Substitutions in a nanobody designed against a bacterial VRR-NUC domain-containing protein

The target is a bacterial VRR-NUC domain-containing protein, with this sequence: MLESKIEAKVTEYAKKQGLLVYKFTSPNNKGVPDRIFIYKGNVFFIEFKSARGRFSKLQKFTIEQIKNNSIAVYTVRNVQHGIRIIKNYVDREKLY

The starting nanobody, numbered sequentially along its chain, was: QVQLQESGGGLVQPGGSLRLSCAASGLTGRIFAASWYRQAPGKERELVATTNALRDTTQYADSVKGRFTISRDNAKNTVSLQMNSLKPEDTAVYYCNLDAHEEDGSAMYWGQGTQVTVSS

In silico complex, binder last:
């Protein structure tokens, strides 16, 4: 499945669950993850890849910097995996 | 490839204790969040415990508060659930769920489950 189709389906599900989802860009750094997700004090990123998609050196470096600042950057290569991530964040917030 | 192996399930009498463990083999990074879910026959899967080092939070379902304790050991890439004062209502398949920082980004993994049966 094309990564753009994976991205669209996961984004649609996340919005239906009440997450804020934005496309994420940085004019000075093209290695930033594809989308930022915000939910009830959680902030995380998802980078969407096809099944065989590779990371550039700039992407690897950028993702490592974000992780080193205590923010998760998930790599999602299929729709079900992305949906499971979103569902688990929703589930975790129900325990308040 | 990362694989999660739950262990520590089994048959126990009411009032007894079990300690579940979840070991992540093949993990190149560090666990930053962990959760335990359970699913009883004919019921939906439910989250019973979760901990997240990125937010410094630990939360439990009301049905297990004071009886269950989630912990993680990043040196061993393991997560545990200490279950005390077990009740027949705790009978279920228990699943671990882990979030870790990996070489190519963060990842979330799900285990295969371990059976816990609380019966007199």
């Amino acid at each position: 499945m094309l990564e753009s189709k994976i991205e669209a389906k996961v984004t649609e599900y996340a919005k239906k669950q009440g997450l804020l989802v934005y496309k994420f860009t940085s004019p000075n750094n093209k290695g930033v993850p594809d989308r930022i997700f915000i939910y009830k004090g959680n902030v995380f990123f998802i980078e969407f890849k096809s099944a065989r998609g590779r990371f550039s050196k700039l992407q690897k470096f950028t993702i490592e910097q974000i992780k080193n600042n205590s923010i998760a950057v998930y790599t999602v290569r299929n729709v079900q995996h992305g949906i499971r991530i979103i569902k688990n964040y929703v589930d975790r917030e129900k325990l308040y | 490839q990362v694989q999660l192996q739950e262990s520590g399930g089994g048959l126990v009498q009411p009032g007894g204790s079990l300690r579940l463990s979840c070991a992540a083999s093949g993990l190149t990074g560090r666990i930053f969040a962990a959760s335990w879910y359970r699913q009883a026959p004919g019921k939906e899967r439910e989250l019973v415990a979760t901990t997240n080092a990125l937010r410094d939070t630990t939360q439990y379902a009301d049905s297990v508060k004071g009886r269950f304790t989630i912990s993680r050991d990043n040196a061993k890439n393991t997560v545990s659930l200490q279950m005390n004062s077990l009740k027949p209502e705790d009978t279920a398949v228990y699943y671990c769920n882990l979030d870790a920082h990996e070489e190519d980004g963060s990842a979330m993994y799900w285990g295969q489950g371990t059976q816990v049966t609380v019966s007199s």

All structures and binding effects described here are computed estimates that have not been tested experimentally.

The first variant combined R30H in CDR1 with S106A in CDR3, and predicted affinity increased. Neither residue at position 30 made steady contact with the target. Ala106 gave up serine's side-chain hydrogen bond to the backbone of target Val73, but kept the backbone pairing with Val73 and Thr75 and still lay against Tyr74. Nanobody Phe32 and Asp99 also gained packing on that tyrosine. A methyl group may suit this strand edge better than a hydroxyl, although the substitutions were not tested separately. This variant became the running best.

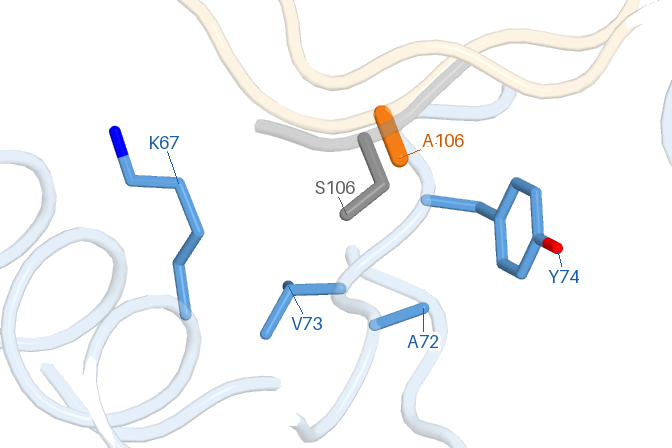
S106A beside target Val73 and Tyr74, with the old side chain gray, the new one orange and target residues blue. Dashes in these pictures mark polar contacts in a single prediction; the description keeps to bonds found in a majority of the models.

S35M in CDR1 together with A106H was strongly disfavored by the calculation. Ser35 had only grazed target Arg92, while Ala106 had paired with the target strand. The variant could not be placed reliably on the target, so crowding by either larger side chain is only a guess.

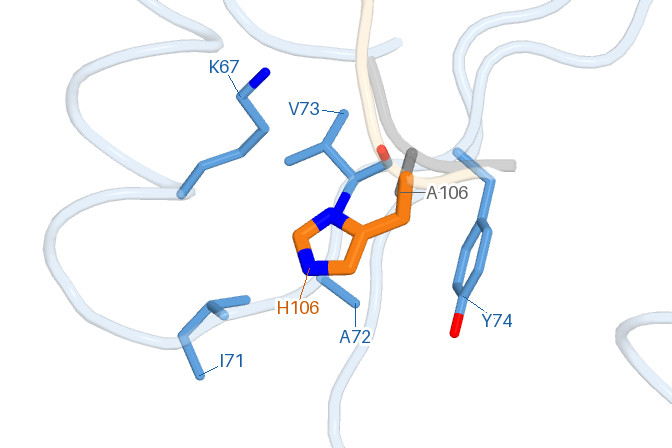
A106H near target Ala72, Val73 and Tyr74.

With A33R in CDR1 and D99R in CDR3, predicted affinity decreased sharply. Asp99 had formed a salt bridge with target Arg92 and a hydrogen bond to Tyr74, and Ala33 had also sat near Arg92. The nanobody now bound in a different orientation, with Arg99 reaching the backbone of target Lys94 and Arg33 brushing Leu95. Bringing positive charges toward Arg92 probably destabilized the original arrangement.

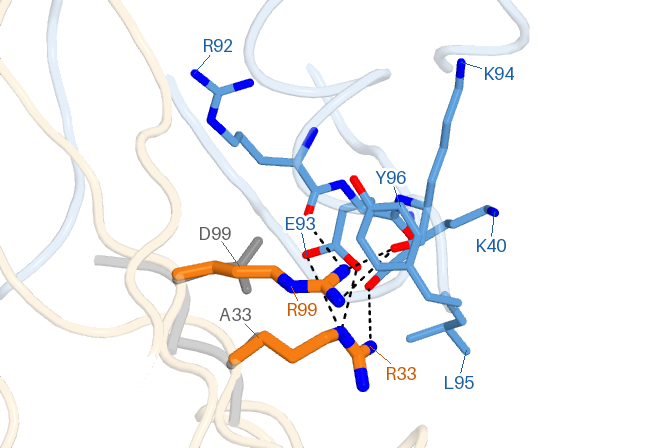
D99R and A33R near target Arg92, Lys94 and Leu95, with the old binder laid onto the new pose.

The CDR3 pair G105S and A106F was predicted to be very damaging. Gly105 had lain close to target Ile63, Val73 and Thr75, next to the backbone pairing made by Ala106. No dependable binding mode emerged. Added bulk or the loss of glycine's flexibility could have kept the loop off the strand.

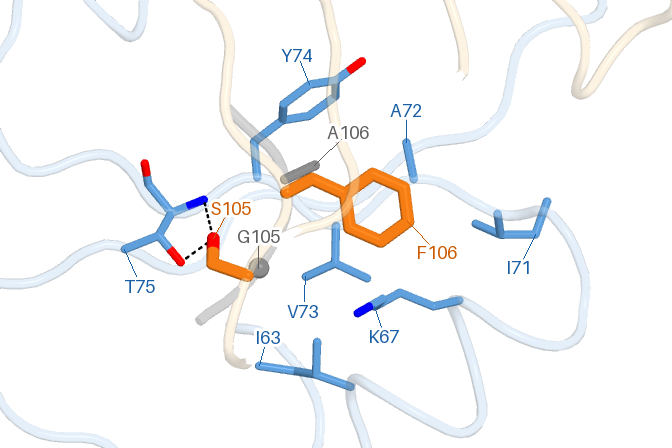
A106F and G105S near target Ile63, Val73, Tyr74 and Thr75.

The calculation disfavored S35T combined with L54D in CDR2. Thr35 formed a hydrogen bond to target Arg92, but Asp54 touched only Ser70, whereas leucine had also covered Ala72. Elsewhere, some contacts appeared and others vanished, including the hydrogen bond from nanobody Tyr37 to target Asp91. A carboxylate may be poorly suited to this uncharged patch, and the running best stayed unchanged.

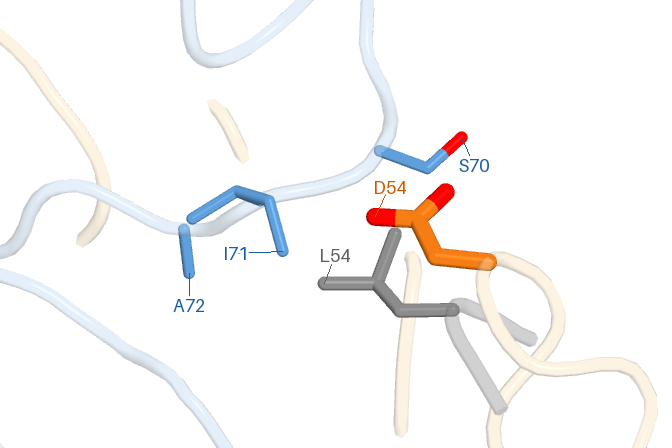
L54D beside target Ser70, Ile71 and Ala72.

Introducing D99I and H101I in CDR3 caused a large decrease in predicted affinity. Asp99 had linked target Tyr74 and Arg92, and His101 had rested on Lys67. The model found no convincing complex. Isoleucine can supply neither a salt bridge nor a side-chain hydrogen bond, so losing the aspartate is a plausible cause, though position 101 may have contributed.

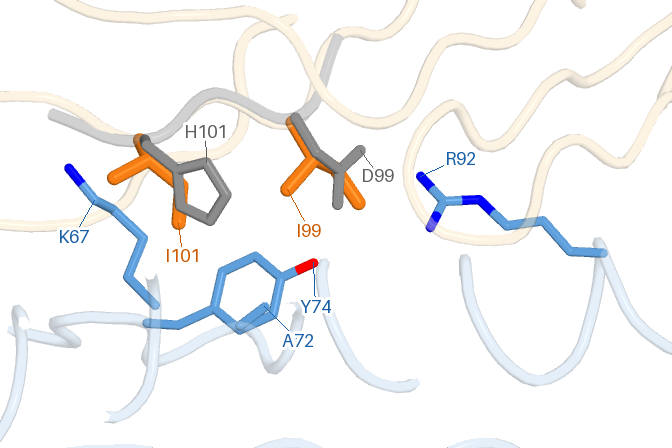
D99I and H101I near target Lys67, Tyr74 and Arg92, with the variant laid onto the earlier design's pose.

L54Y with H101Y was predicted to be advantageous. Tyr54 stayed on target Ser70 and exchanged contact with Ala72 for Ile71. Tyr101 retained histidine's contact with Lys67, added packing on Ile71 and Ala72, and hydrogen bonded to the backbone of Ile71 and Val73. Tyrosine offers a broad ring with a hydroxyl at its tip, which appears to suit a surface with exposed backbone groups. The pair was carried forward in the new running best.

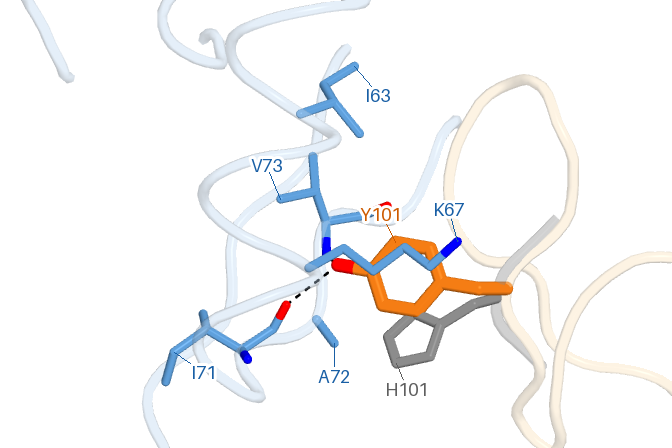
H101Y beside target Lys67, Ile71, Ala72 and Val73.

Predicted affinity fell steeply with R55T in CDR2 and A106V. Arg55 had made a hydrogen bond to target Asn42 and a salt bridge with Glu93, while Ala106 had held the strand edge. The variant's position on the target was left unresolved. Threonine lacks arginine's reach and charge, and valine adds a branch beside the paired backbone, so either could have been responsible.

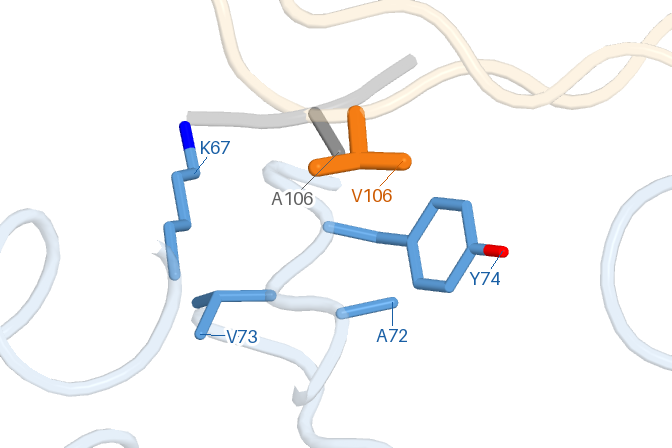
A106V near target Ala72, Val73 and Tyr74.

F32Y in CDR1 plus A106G was heavily disfavored by the calculation. Phe32 had nestled against target Ala72 and Tyr74, with Ala106 also touching Tyr74. Again there was no reliable complex to inspect. The extra hydroxyl might not fit, or glycine might loosen the loop while removing the methyl contact.

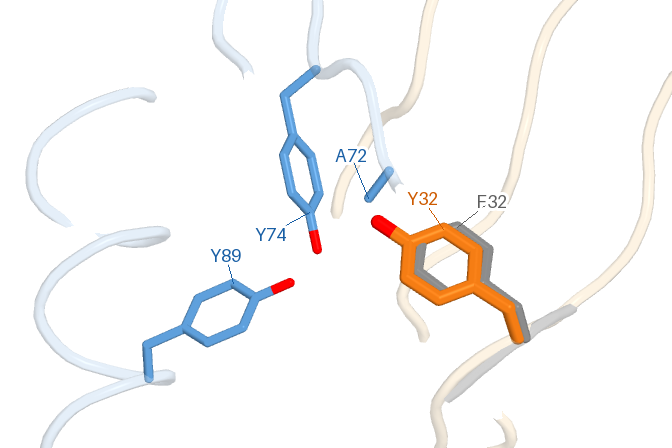
F32Y near target Ala72, Tyr74 and Tyr89, with the variant laid onto the earlier design's pose.

For A33I together with M108I in CDR3, predicted affinity increased. Ile33 packed against target Arg92, which alanine had hardly reached. Ile108 kept methionine's contact with target Ile85 and traded Asn88 for Arg84. Hydrogen bonds from nanobody Ser35 and Asn97 to Arg92 were lost, so better nonpolar packing, including against the hydrocarbon portions of the arginines, may have outweighed them. This variant took over as the running best.

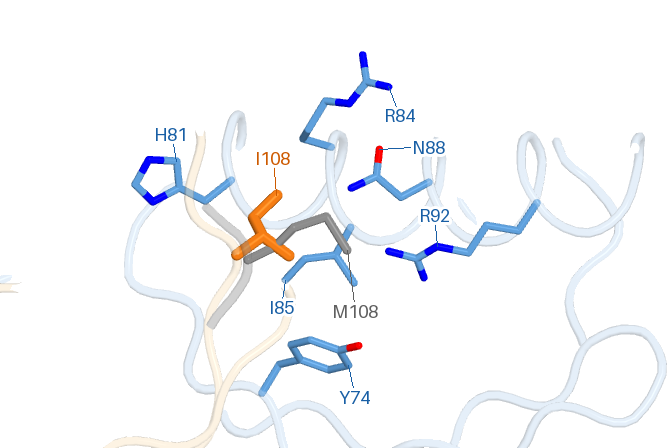
M108I beside target Arg84, Ile85 and Asn88.

The combination of T57I in CDR2 and A106I was predicted to be highly damaging. Ile57 still touched target Tyr96 but lacked threonine's hydrogen bond to it. Ile106 preserved the backbone pairing and added packing on target Ala72 and Val73. However, nanobody Phe32 lost target Tyr74, His30 lost a contact it had acquired with Lys67, and Tyr37 lost its hydrogen bond to Asp91. The larger side chain may have improved local packing at its neighbors' expense.

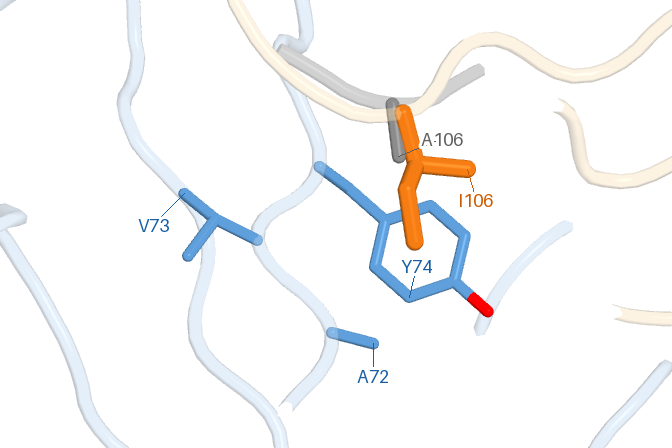
A106I against target Ala72, Val73 and Tyr74.

Y101H with A106R produced a large drop in predicted affinity. His101 kept only the contact with target Lys67, giving up tyrosine's packing on Ala72 and its hydrogen bonds to the backbone. Arg106 made no lasting target contact, so the strand pairing at that position disappeared. Nanobody Tyr37 also lost its hydrogen bonds to target Asn88 and Asp91, suggesting that the disturbance spread beyond CDR3.

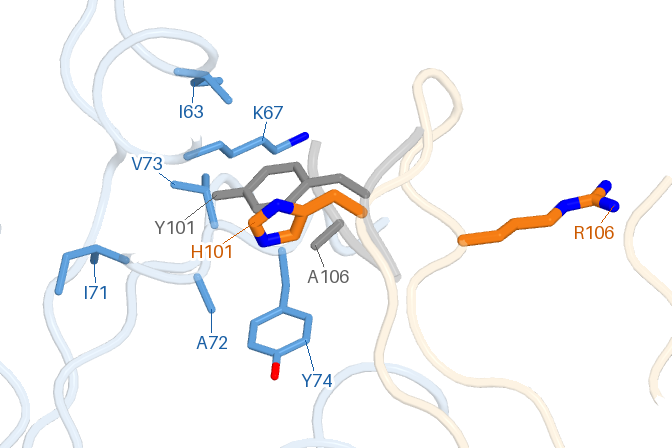
Y101H and A106R near target Lys67, Ile71, Val73 and Tyr74.

The calculation strongly disfavored G105P paired with A106S. Pro105 lay against target Arg77, which also formed a new salt bridge with nanobody Asp104. Ser106 kept its backbone pairing with target Thr75 but not Val73, and nanobody Tyr37 again lost its hydrogen bonds. Serine had paired with Val73 in the starting design, so the rigid proline is the likelier source of this shift.

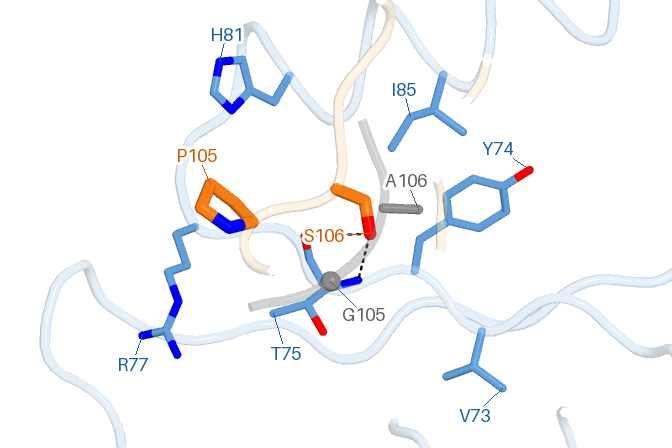
A106S and G105P near target Val73, Thr75 and Arg77, with the old binder laid onto the new pose.

T57A and Y101F together were predicted to be severely damaging. Each removed a hydroxyl. Ala57 still touched target Tyr96, and Phe101 packed against Lys67, Ile71 and Ala72, but the hydrogen bonds from both positions were gone. Since their packing survived, these polar interactions probably mattered, though their separate contributions are unknown.

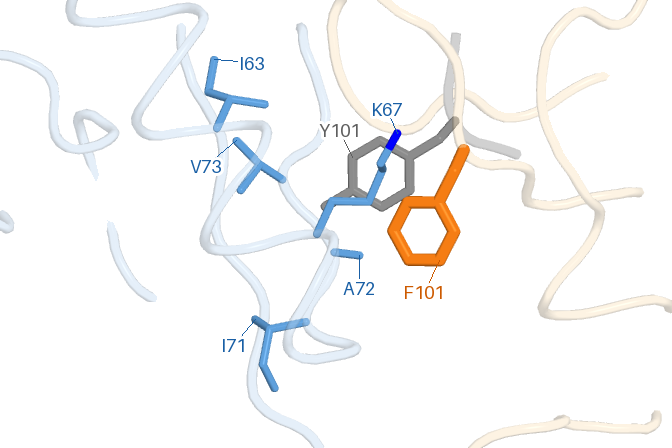
Y101F beside target Lys67, Ile71, Ala72 and Val73.

With Y54R and the CDR3 substitution D104G, predicted affinity decreased greatly. Arg54 gained a hydrogen bond to the backbone of target Ser70 but lost tyrosine's contact with Ile71. Gly104 kept the backbone hydrogen bond to target Thr75 while losing aspartate's packing on Phe55. Reduced packing and added positive charge near a lysine-rich target may both have counted, though the modest contact changes do not fully explain the size of the drop.

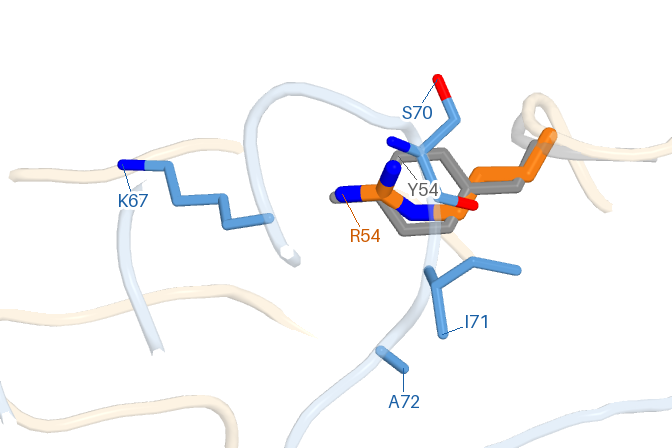
Y54R beside target Ser70, Ile71 and Ala72.

T57L combined with A106V was also strongly disfavored by the calculation. Leu57 touched target Tyr96 without a hydrogen bond. Val106 added packing on target Ala72 and Val73 but lost the backbone pairing with Thr75, and nanobody Phe32 came away from Tyr74. The latter loss echoed the Ile106 variant and may reflect crowding by a branched side chain, although both variants also lacked Thr57.

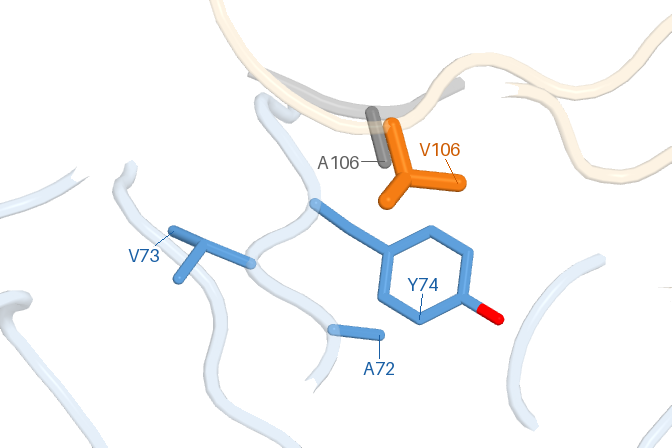
A106V against target Ala72, Val73 and Tyr74.

The CDR1 substitutions F32S and I33L were predicted to be very damaging. Phe32 had covered target Ala72 and Tyr74, and Ile33 had leaned on Arg92. No trustworthy binding mode was found. Removing the aromatic ring was the more drastic chemical change, but leucine's different shape cannot be excluded as a cause.

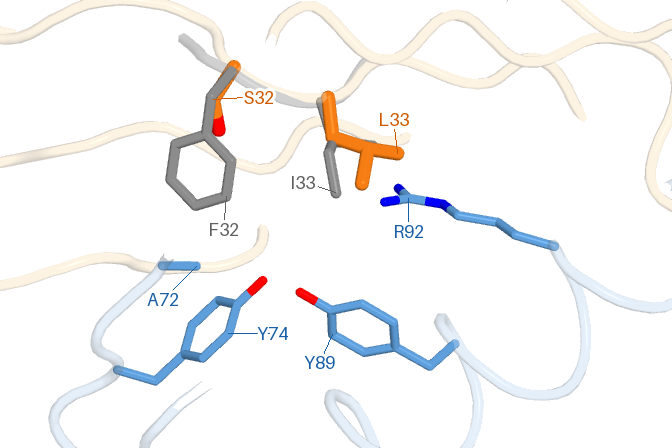
I33L and F32S near target Ala72, Tyr74 and Arg92.

The best design overall was the variant that added A33I and M108I, retaining R30H, S106A, L54Y and H101Y. It had a confidently modeled interface and was strongly favored over the starting nanobody by the calculation. Its sequence was: QVQLQESGGGLVQPGGSLRLSCAASGLTGHIFIASWYRQAPGKERELVATTNAYRDTTQYADSVKGRFTISRDNAKNTVSLQMNSLKPEDTAVYYCNLDAYEEDGAAIYWGQGTQVTVSS

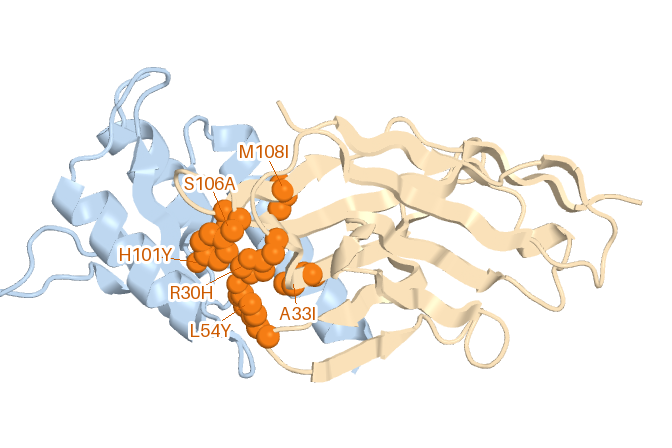
The final complex, with the target pale blue, the nanobody pale orange and side chains that differ from the start as orange spheres.

For this target, the predictions favor a CDR3 that pairs with the backbone of Val73 and Thr75, with glycine at nanobody position 105 and alanine at 106. Around that strand they favor aromatic side chains: Phe32 against target Ala72 and Tyr74, Tyr54 against Ser70 and Ile71, and Tyr101 lying on Lys67 while hydrogen bonding to the target backbone.

Along the target's C-terminal helix, the predictions favor an acidic Asp99 and a nonpolar Ile33 at target Arg92, and Ile108 against Arg84 and Ile85. Nanobody Arg55 supplied a positive charge for target Glu93, Thr57 a hydroxyl for Tyr96, and framework Tyr37 hydrogen bonds to Asn88 and Asp91, with Leu47 packing nearby.

The predictions argue against bulky or branched residues at nanobody position 106, proline at 105, charged residues at 54, positive charge facing target Arg92, and removing the hydroxyls at 57 and 101. Because substitutions were always made in pairs, each of these single-position preferences remains an inference.